Researcher: How does a nanobody grip helices where leucines and tyrosines lie among charged side chains? It has to cover greasy patches without stranding a charge. The target is a bacterial DUF433 domain-containing protein, and both chains are numbered sequentially, without antibody numbering.

Target: MTKEYIEKRDGAYFIKGSRVSLDSIVYSFLEGVSPESIVQSFPVLTLEEVYGAITYYLANQTEIDDYLREGELLYEKLREASLKDNQSILEKVRKARQVTR

Starting nanobody: EVQLVESGGGLVQAGGSLRLFCAASGFAVSSYPIAWLRQAPGKRREWVALITTKGTTLYADSVKDRFTISRDNAKNTVSLQMNSLKPEDTAIYFCARHADRFHFLWGQGTQVTVSS

Predicted starting complex, target first:
């Protein structure tokens, strides 16, 4: 039987037996970070598990790229909402500055 | 164990209303941004509404002024009130929690069907 490195739970992909998302490993890999450097950022993982995650991504690129794109688009909406929060704060600061001249 | 469970879906006539609920376990809904998305038959999943930890809300143009997202910290739920429903609102509705950066966790979804 082949060894499984990735599990899907709660609609997301994780390194099996951990709380580390596949997203984290894949984004670092795509930025050119070596597997040896990646594992230093995730002390709960072994180097084997990092290579297993990268191999899983390479074997399932279309599926994982689509999944990652969904998260990116949703994050853009989160940023938009956060900017609205910041604009409200900036308006209160501008009003206070107008009063003090 | 972190989990999101959607409920409240069903069949409704055009012009009607439904209220969806997203029940969270393993975390407090007040501590993470929560979103609603939907997937119509044959289409990609699309964003519908979002509520930030500060309570700021944002809506897709197609549902603005008809849908309201709200959070109940005591019941640990986020809800989506859907008014003036149209056949094009027919979809599986999912709630999602932001985890970090681009990573989100998802529920299993609840079906909403709006008949003409």
């Amino acid at each position: 039987m082949t060894k499984e490195y990735i599990e899907k739970r709660d609609g997301a992909y994780f390194i099996k037996g951990s709380r580390v998302s596949l997203d984290s490993i894949v984004y670092s890999f795509l930025e050119g970070v070596s597997p040896e450097s990646i594992v230093q950022s995730f002390p709960v993982l072994t180097l084997e598990e990092v290579y297993g995650a990268i191999t899983y991504y390479l074997a399932n690129q279309t599926e994982i790229d689509d999944y990652l794109r969904e998260g990116e688009l949703l994050y853009e909406k989160l940023r938009e909402a956060s900017l609205k929060d910041n604009q409200s704060i900036l308006e209160k600061v501008r009003k206070a500055r107008q009063v003090t001249r | 164990e972190v989990q999101l469970v959607e409920s409240g879906g069903g069949l409704v006539q055009a012009g009607g209303s439904l209220r969806l609920f997203c029940a969270a376990s393993g975390f407090a809904v007040s501590s993470y941004p929560i979103a609603w998305l939907r997937q119509a038959p044959g289409k990609r999943r699309e964003w519908v509404a979002l509520i930030t930890t500060k309570g700021t809300t944002l809506y897709a143009d197609s549902v603005k002024d008809r849908f309201t997202i709200s959070r109940d910290n005591a019941k640990n739920t986020v809800s989506l009130q859907m008014n003036s429903l149209k056949p094009e609102d027919t979809a599986i509705y999912f709630c999602a929690r932001h985890a970090d950066r681009f990573h989100f966790l998802w529920g299993q979804g609840t079906q909403v069907t709006v008949s003409s």

Modeller: All structures and outcomes here are computed from predicted interfaces, not measured. The nanobody's framework covers target Leu74, CDR2 follows that helix toward Asp85, and CDR3 reaches Tyr75, Phe14 and Asp23.

Researcher: Would the binder bind better or worse after leucine 50 to lysine and threonine 56 to tryptophan?

Modeller: Far worse, by prediction. In CDR2, Leu50 rests against target Lys77 and Leu78, and Thr56 hydrogen-bonds to Asp85. The mutant cannot be placed reliably; charge beside Lys77 or bulk beside Asp85 could be responsible.

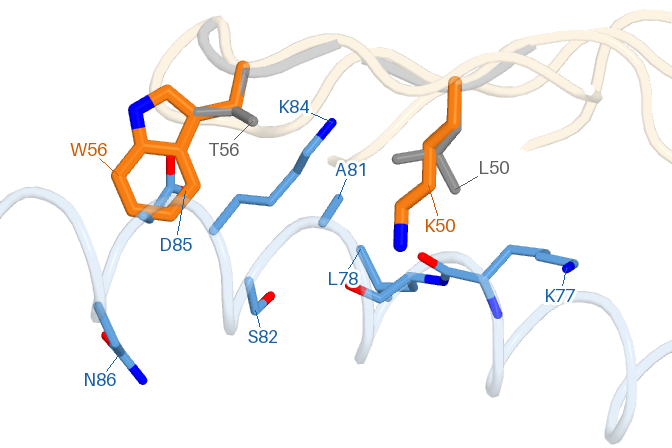
Leucine 50 to lysine and threonine 56 to tryptophan, overlaid on the earlier pose near Lys77, Leu78 and Asp85, with old side chains gray, new ones orange and target residues blue. In every panel, a dashed line is a polar contact in that particular model; the text counts only contacts that most of the models share.

Researcher: Tell me whether proline 33 to threonine, arginine 101 to glycine and histidine 103 to leucine gain or lose affinity.

Modeller: Neither; predicted affinity is about unchanged. Thr33 keeps proline's contact with target Leu78. Gly101 loses the salt bridge to Glu31, and Leu103 still touches Phe14 but cannot hydrogen-bond to Asp23 or Tyr67. Those polar links seem dispensable in this combination. The starting design stays.

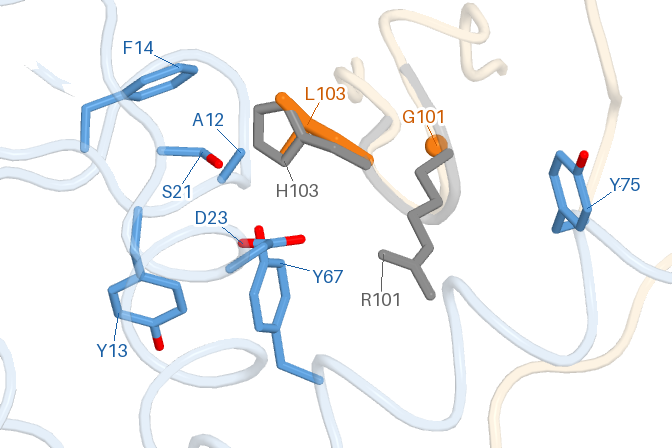
Histidine 103 to leucine and arginine 101 to glycine, with target Phe14, Asp23 and Tyr75.

Researcher: Should I expect arginine 101 to isoleucine and phenylalanine 104 to leucine to leave binding intact?

Modeller: No, predicted binding is much worse, with no dependable pose. Binder Phe104 lies against target Gly71, Leu74 and Tyr75. Since the Arg101 salt bridge appears expendable, I suspect the missing ring.

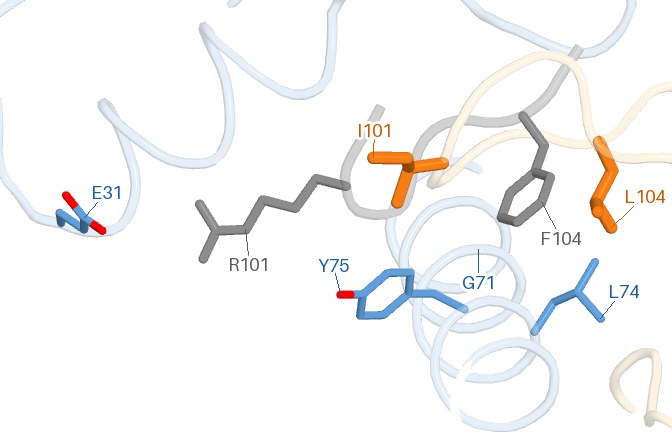
Phenylalanine 104 to leucine and arginine 101 to isoleucine, with target Glu31, Leu74 and Tyr75.

Researcher: Comment on whether phenylalanine 102 to valine and leucine 105 to isoleucine favour binding.

Modeller: They disfavour predicted binding. Val102 meets the same target residues, Tyr27, Glu72 and Tyr75, but probably covers them less fully. Ile105 loses leucine's faint contact with Asp10 and Phe14.

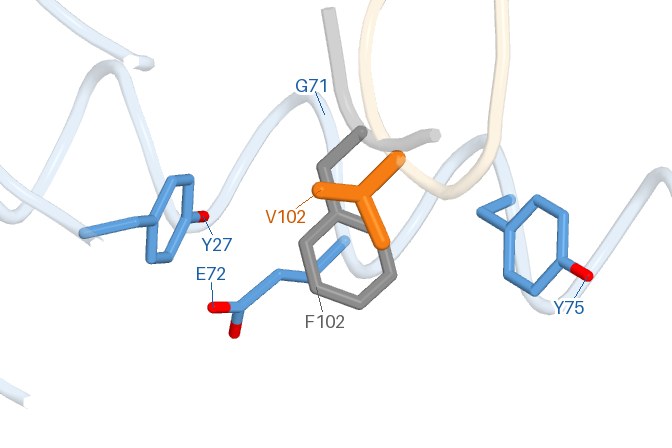
Phenylalanine 102 to valine, with target Tyr27, Glu72 and Tyr75.

Researcher: Rate proline 33 to isoleucine, threonine 56 to asparagine and phenylalanine 102 to tryptophan.

Modeller: Very harmful, the prediction suggests. The original residues touch target Leu78, Asp85 and the Tyr27 patch respectively. All grow larger, so crowding is plausible, but without a trustworthy pose I cannot locate it.

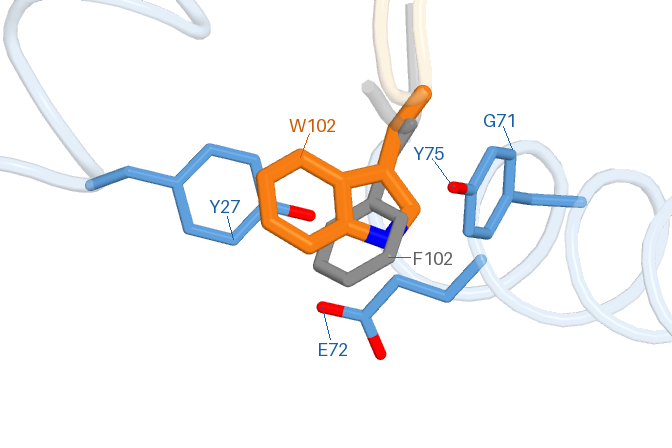
Phenylalanine 102 to tryptophan, with target Tyr27 and Tyr75.

Researcher: Is binding better or worse after leucine 50 to asparagine, threonine 52 to histidine and leucine 58 to aspartate?

Modeller: Far worse, apparently, and the model finds no convincing arrangement. These CDR2 residues line the target helix from Lys77 to Lys84. Asn50 gives up hydrophobic cover, His52 may crowd Ala81, and Asp58 could repel Glu80.

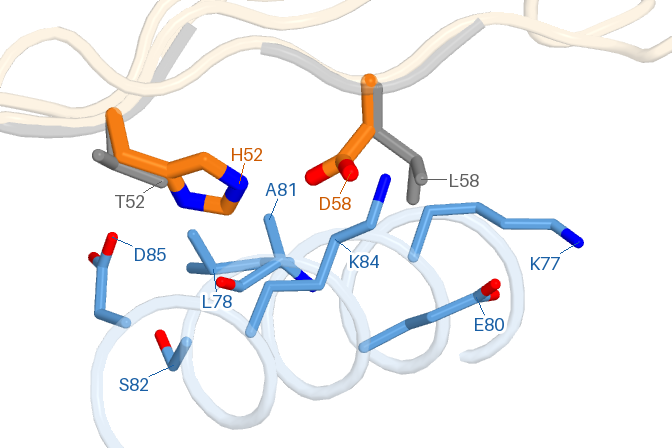
Leucine 58 to aspartate and threonine 52 to histidine, overlaid on the earlier pose near target Glu80 and Ala81.

Researcher: Does affinity rise or fall with threonine 56 to histidine, histidine 98 to glutamine and histidine 103 to aspartate?

Modeller: Predicted affinity falls. His56 keeps the bond to target Asp85, but Gln98 and binder Phe104 both lose Tyr75. Asp103 hydrogen-bonds to Ser21 while sitting close to Asp23, a likely repulsion.

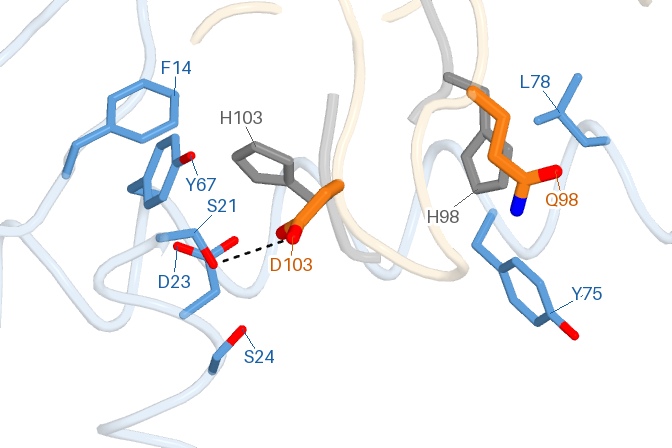
Histidine 103 to aspartate and histidine 98 to glutamine, with target Ser21, Asp23 and Tyr75.

Researcher: Should I expect tyrosine 32 to serine, lysine 54 to glycine and threonine 56 to serine to change binding?

Modeller: Yes, for the better, by prediction. Ser56 keeps threonine's bond to target Asp85 and also reaches its backbone, while binder Thr57 gains a backbone hydrogen bond with Lys84. Gly54 largely gives up Asp85, and position 32 has no lasting contact. Smaller side chains may let CDR2 settle closer. This becomes the best design so far.

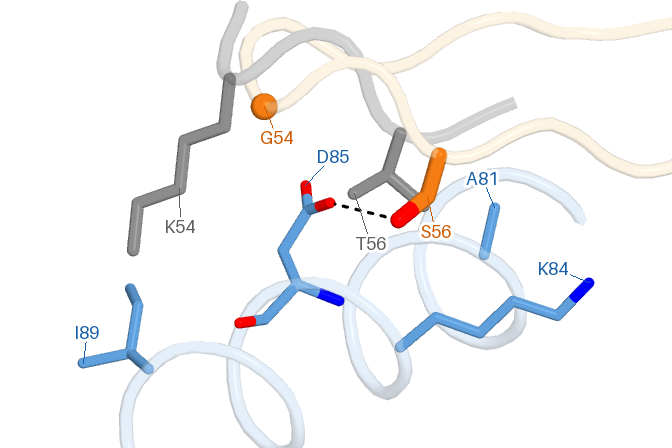
Threonine 56 to serine and lysine 54 to glycine, with target Lys84 and Asp85.

Researcher: Do leucine 58 to alanine, alanine 99 to valine and arginine 101 to glycine favour or disfavour binding?

Modeller: They favour it in the model, and all are kept. Ala58 gives up leucine's packing on target Lys77 and Glu80, only grazing Ala81 and Lys84. Val99 stays off the target, and position 101 just brushes Tyr75 before and after. The contacts don't explain the gain.

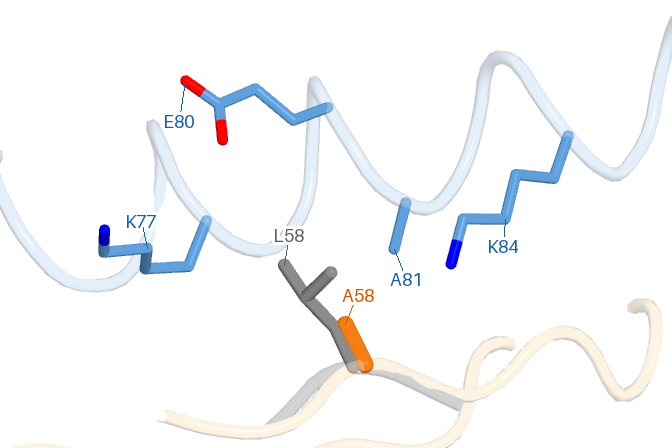
Leucine 58 to alanine, with target Lys77, Glu80, Ala81 and Lys84.

Researcher: Rate proline 33 to serine and isoleucine 34 to valine.

Modeller: Beneficial, most likely, for predicted binding. Ser33 touches target Leu78 as proline does, and position 34 remains out of contact. CDR1 may adjust subtly, though the contacts show no cause. Both substitutions join the best design so far.

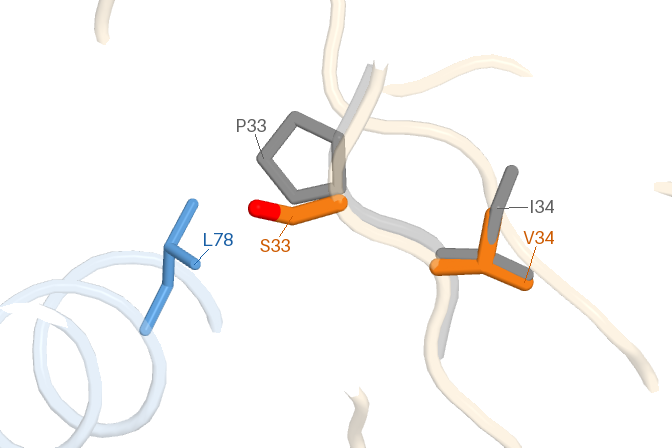
Proline 33 to serine and isoleucine 34 to valine, with target Leu78.

Researcher: Would it bind better or worse after threonine 53 to valine and glycine 101 to serine?

Modeller: Worse, according to the prediction. Position 53 stays clear of the target, and Ser101 skims Tyr75 like glycine. Binder Glu1 now approaches target Asp10, a possible repulsion, but the cause is unclear.

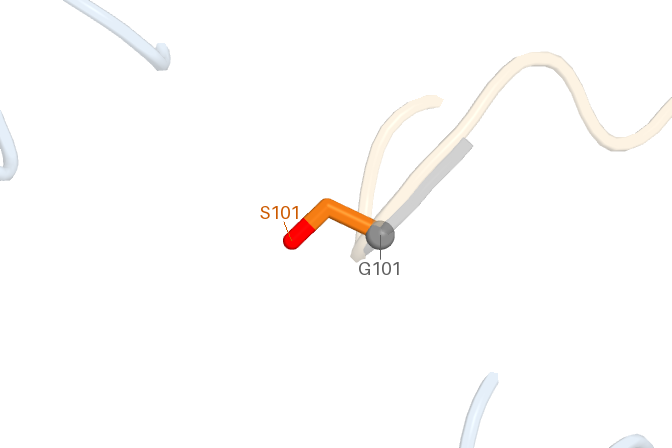
Glycine 101 to serine, with no target residue near enough to draw.

Researcher: Tell me whether serine 56 to glutamate, phenylalanine 104 to glycine and leucine 105 to alanine gain or lose affinity.

Modeller: They lose much predicted affinity, leaving no settled pose. Glu56 would replace a hydrogen-bond donor with negative charge beside target Asp85. The other substitutions strip side chains that cover Leu74, Tyr75 and Phe14. Either could suffice.

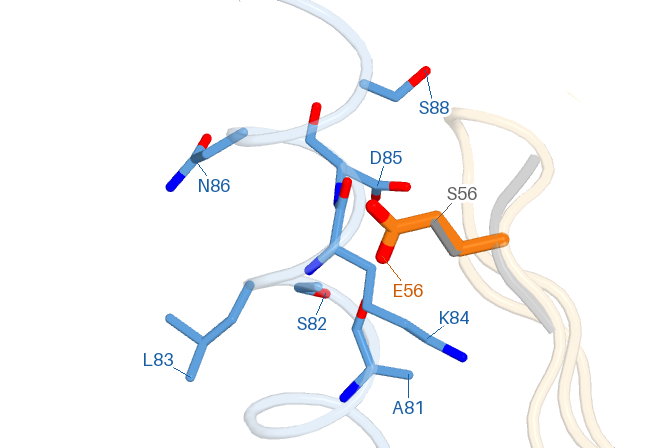
Serine 56 to glutamate, overlaid on the earlier pose near target Lys84 and Asp85.

Researcher: Should glycine 101 to lysine and phenylalanine 102 to leucine leave binding intact?

Modeller: No, it is predicted to worsen greatly. Lys101 hardly reaches target Tyr75. Leu102 keeps phenylalanine's neighbours, yet binder His103 loses its bond to Asp23, and Leu105 loses Asp10. The ring may help seat the whole loop.

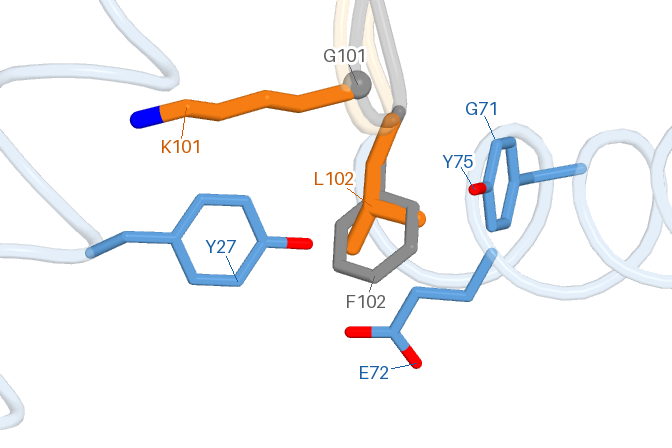
Phenylalanine 102 to leucine and glycine 101 to lysine, with target Tyr27 and Tyr75.

Researcher: Comment on histidine 98 to lysine and histidine 103 to arginine.

Modeller: They strongly disfavour predicted binding. Lys98 still meets target Tyr75 and Leu78, bringing charge to a greasy patch. Arg103 touches Asp23 but loses histidine's hydrogen bond and its Phe14 contact, which Leu105 also loses. Opposite charge alone seems insufficient.

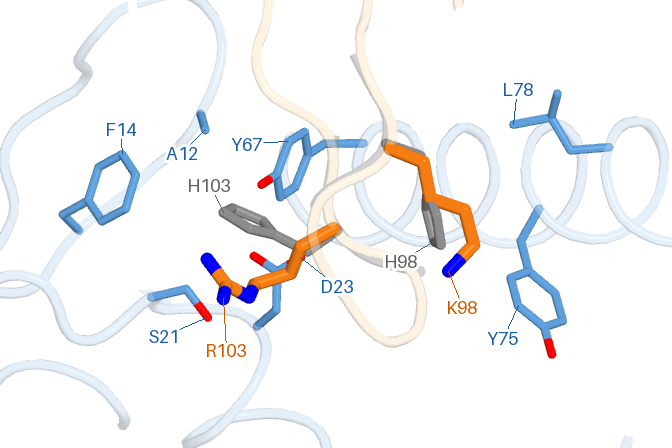
Histidine 103 to arginine and histidine 98 to lysine, with target Phe14, Asp23, Tyr75 and Leu78.

Researcher: Rate threonine 52 to tyrosine, glycine 55 to lysine and leucine 105 to arginine.

Modeller: Severely harmful, by prediction, with no credible pose. Thr52 fits against target Ala81 and hydrogen-bonds to Asp85, which Gly55 grazes, so larger residues may not fit. Arg105 would put charge against Phe14.

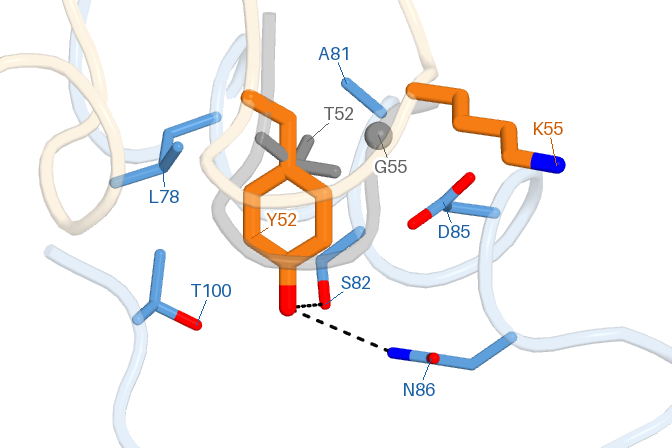
Threonine 52 to tyrosine and glycine 55 to lysine, with target Ala81 and Asp85.

Researcher: Is binding better or worse after serine 56 to threonine and phenylalanine 104 to tryptophan?

Modeller: Worse, the model suggests. Thr56 keeps a bond to target Asp85, but the backbone-mediated bonds there and from binder Thr57 to Lys84 disappear. Trp104 gains Leu78 and a hydrogen bond to the Gly71 backbone, but loses Tyr75. Either substitution could be costly.

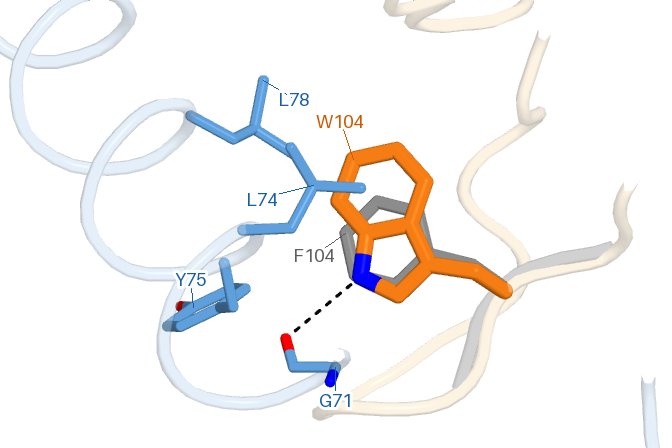
Phenylalanine 104 to tryptophan, with target Gly71, Leu74, Tyr75 and Leu78.

Researcher: Do glycine 54 to arginine, glycine 101 to tyrosine and histidine 103 to glycine gain or lose affinity?

Modeller: Predicted affinity drops sharply. Arg54 and Tyr101 add bulk while still only skimming target Asp85 and Tyr75. Gly103 loses the Phe14 packing and Asp23 bond, probably leaving a gap.

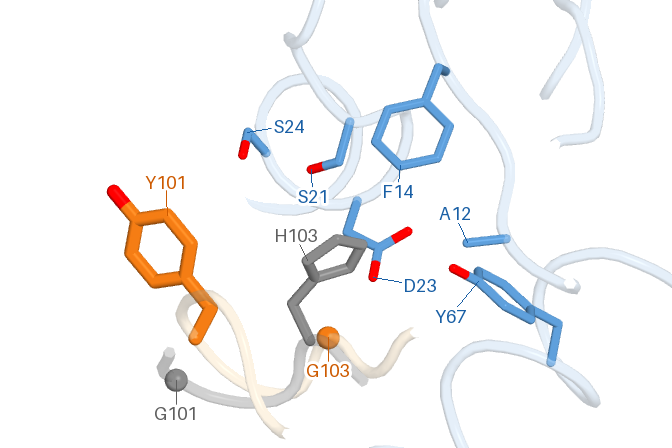
Histidine 103 to glycine and glycine 101 to tyrosine, with target Phe14 and Asp23.

Researcher: Which design comes out best?

Modeller: The one carrying Ser32, Ser33, Val34, Gly54, Ser56, Ala58, Val99 and Gly101. It has a confidently modelled interface and is predicted to bind far better than the start.

Final nanobody: EVQLVESGGGLVQAGGSLRLFCAASGFAVSSSSVAWLRQAPGKRREWVALITTGGSTAYADSVKDRFTISRDNAKNTVSLQMNSLKPEDTAIYFCARHVDGFHFLWGQGTQVTVSS

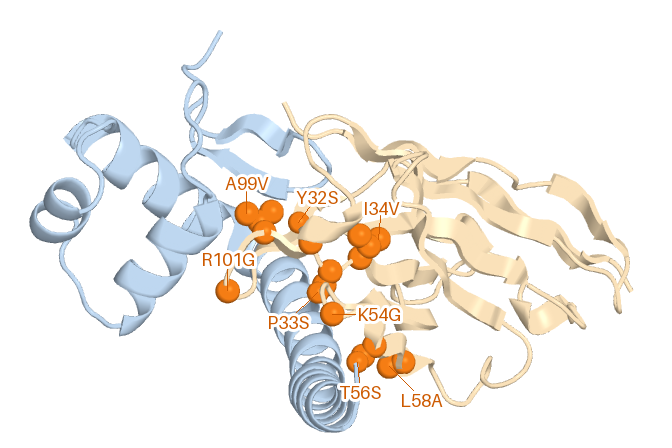
The final complex, target pale blue and binder pale orange, with side chains that differ from the start as orange spheres.

Researcher: What does this target want from a binder?

Modeller: The predictions favour hydrophobic cover along the helix and small polar residues at its end. Binder Leu37, Trp47, Leu50 and Trp106 cover the stretch from target Leu74 to Leu78, while Arg45 pairs with Glu70. Phenylalanines at binder 102 and 104 suit the surface around Tyr75, with His98 alongside. His103 and Leu105 cover Phe14, and a leucine at 103 is tolerated in one combination. Thr52 and Ser56 offer compact hydrogen-bond donors to Asp85, with small residues nearby at 54 and 58.

Because substitutions come in groups, individual credit remains uncertain. Still, the predictions argue against resizing either phenylalanine, crowding CDR2, putting charges on greasy patches, or placing acids beside target Asp23 and Asp85.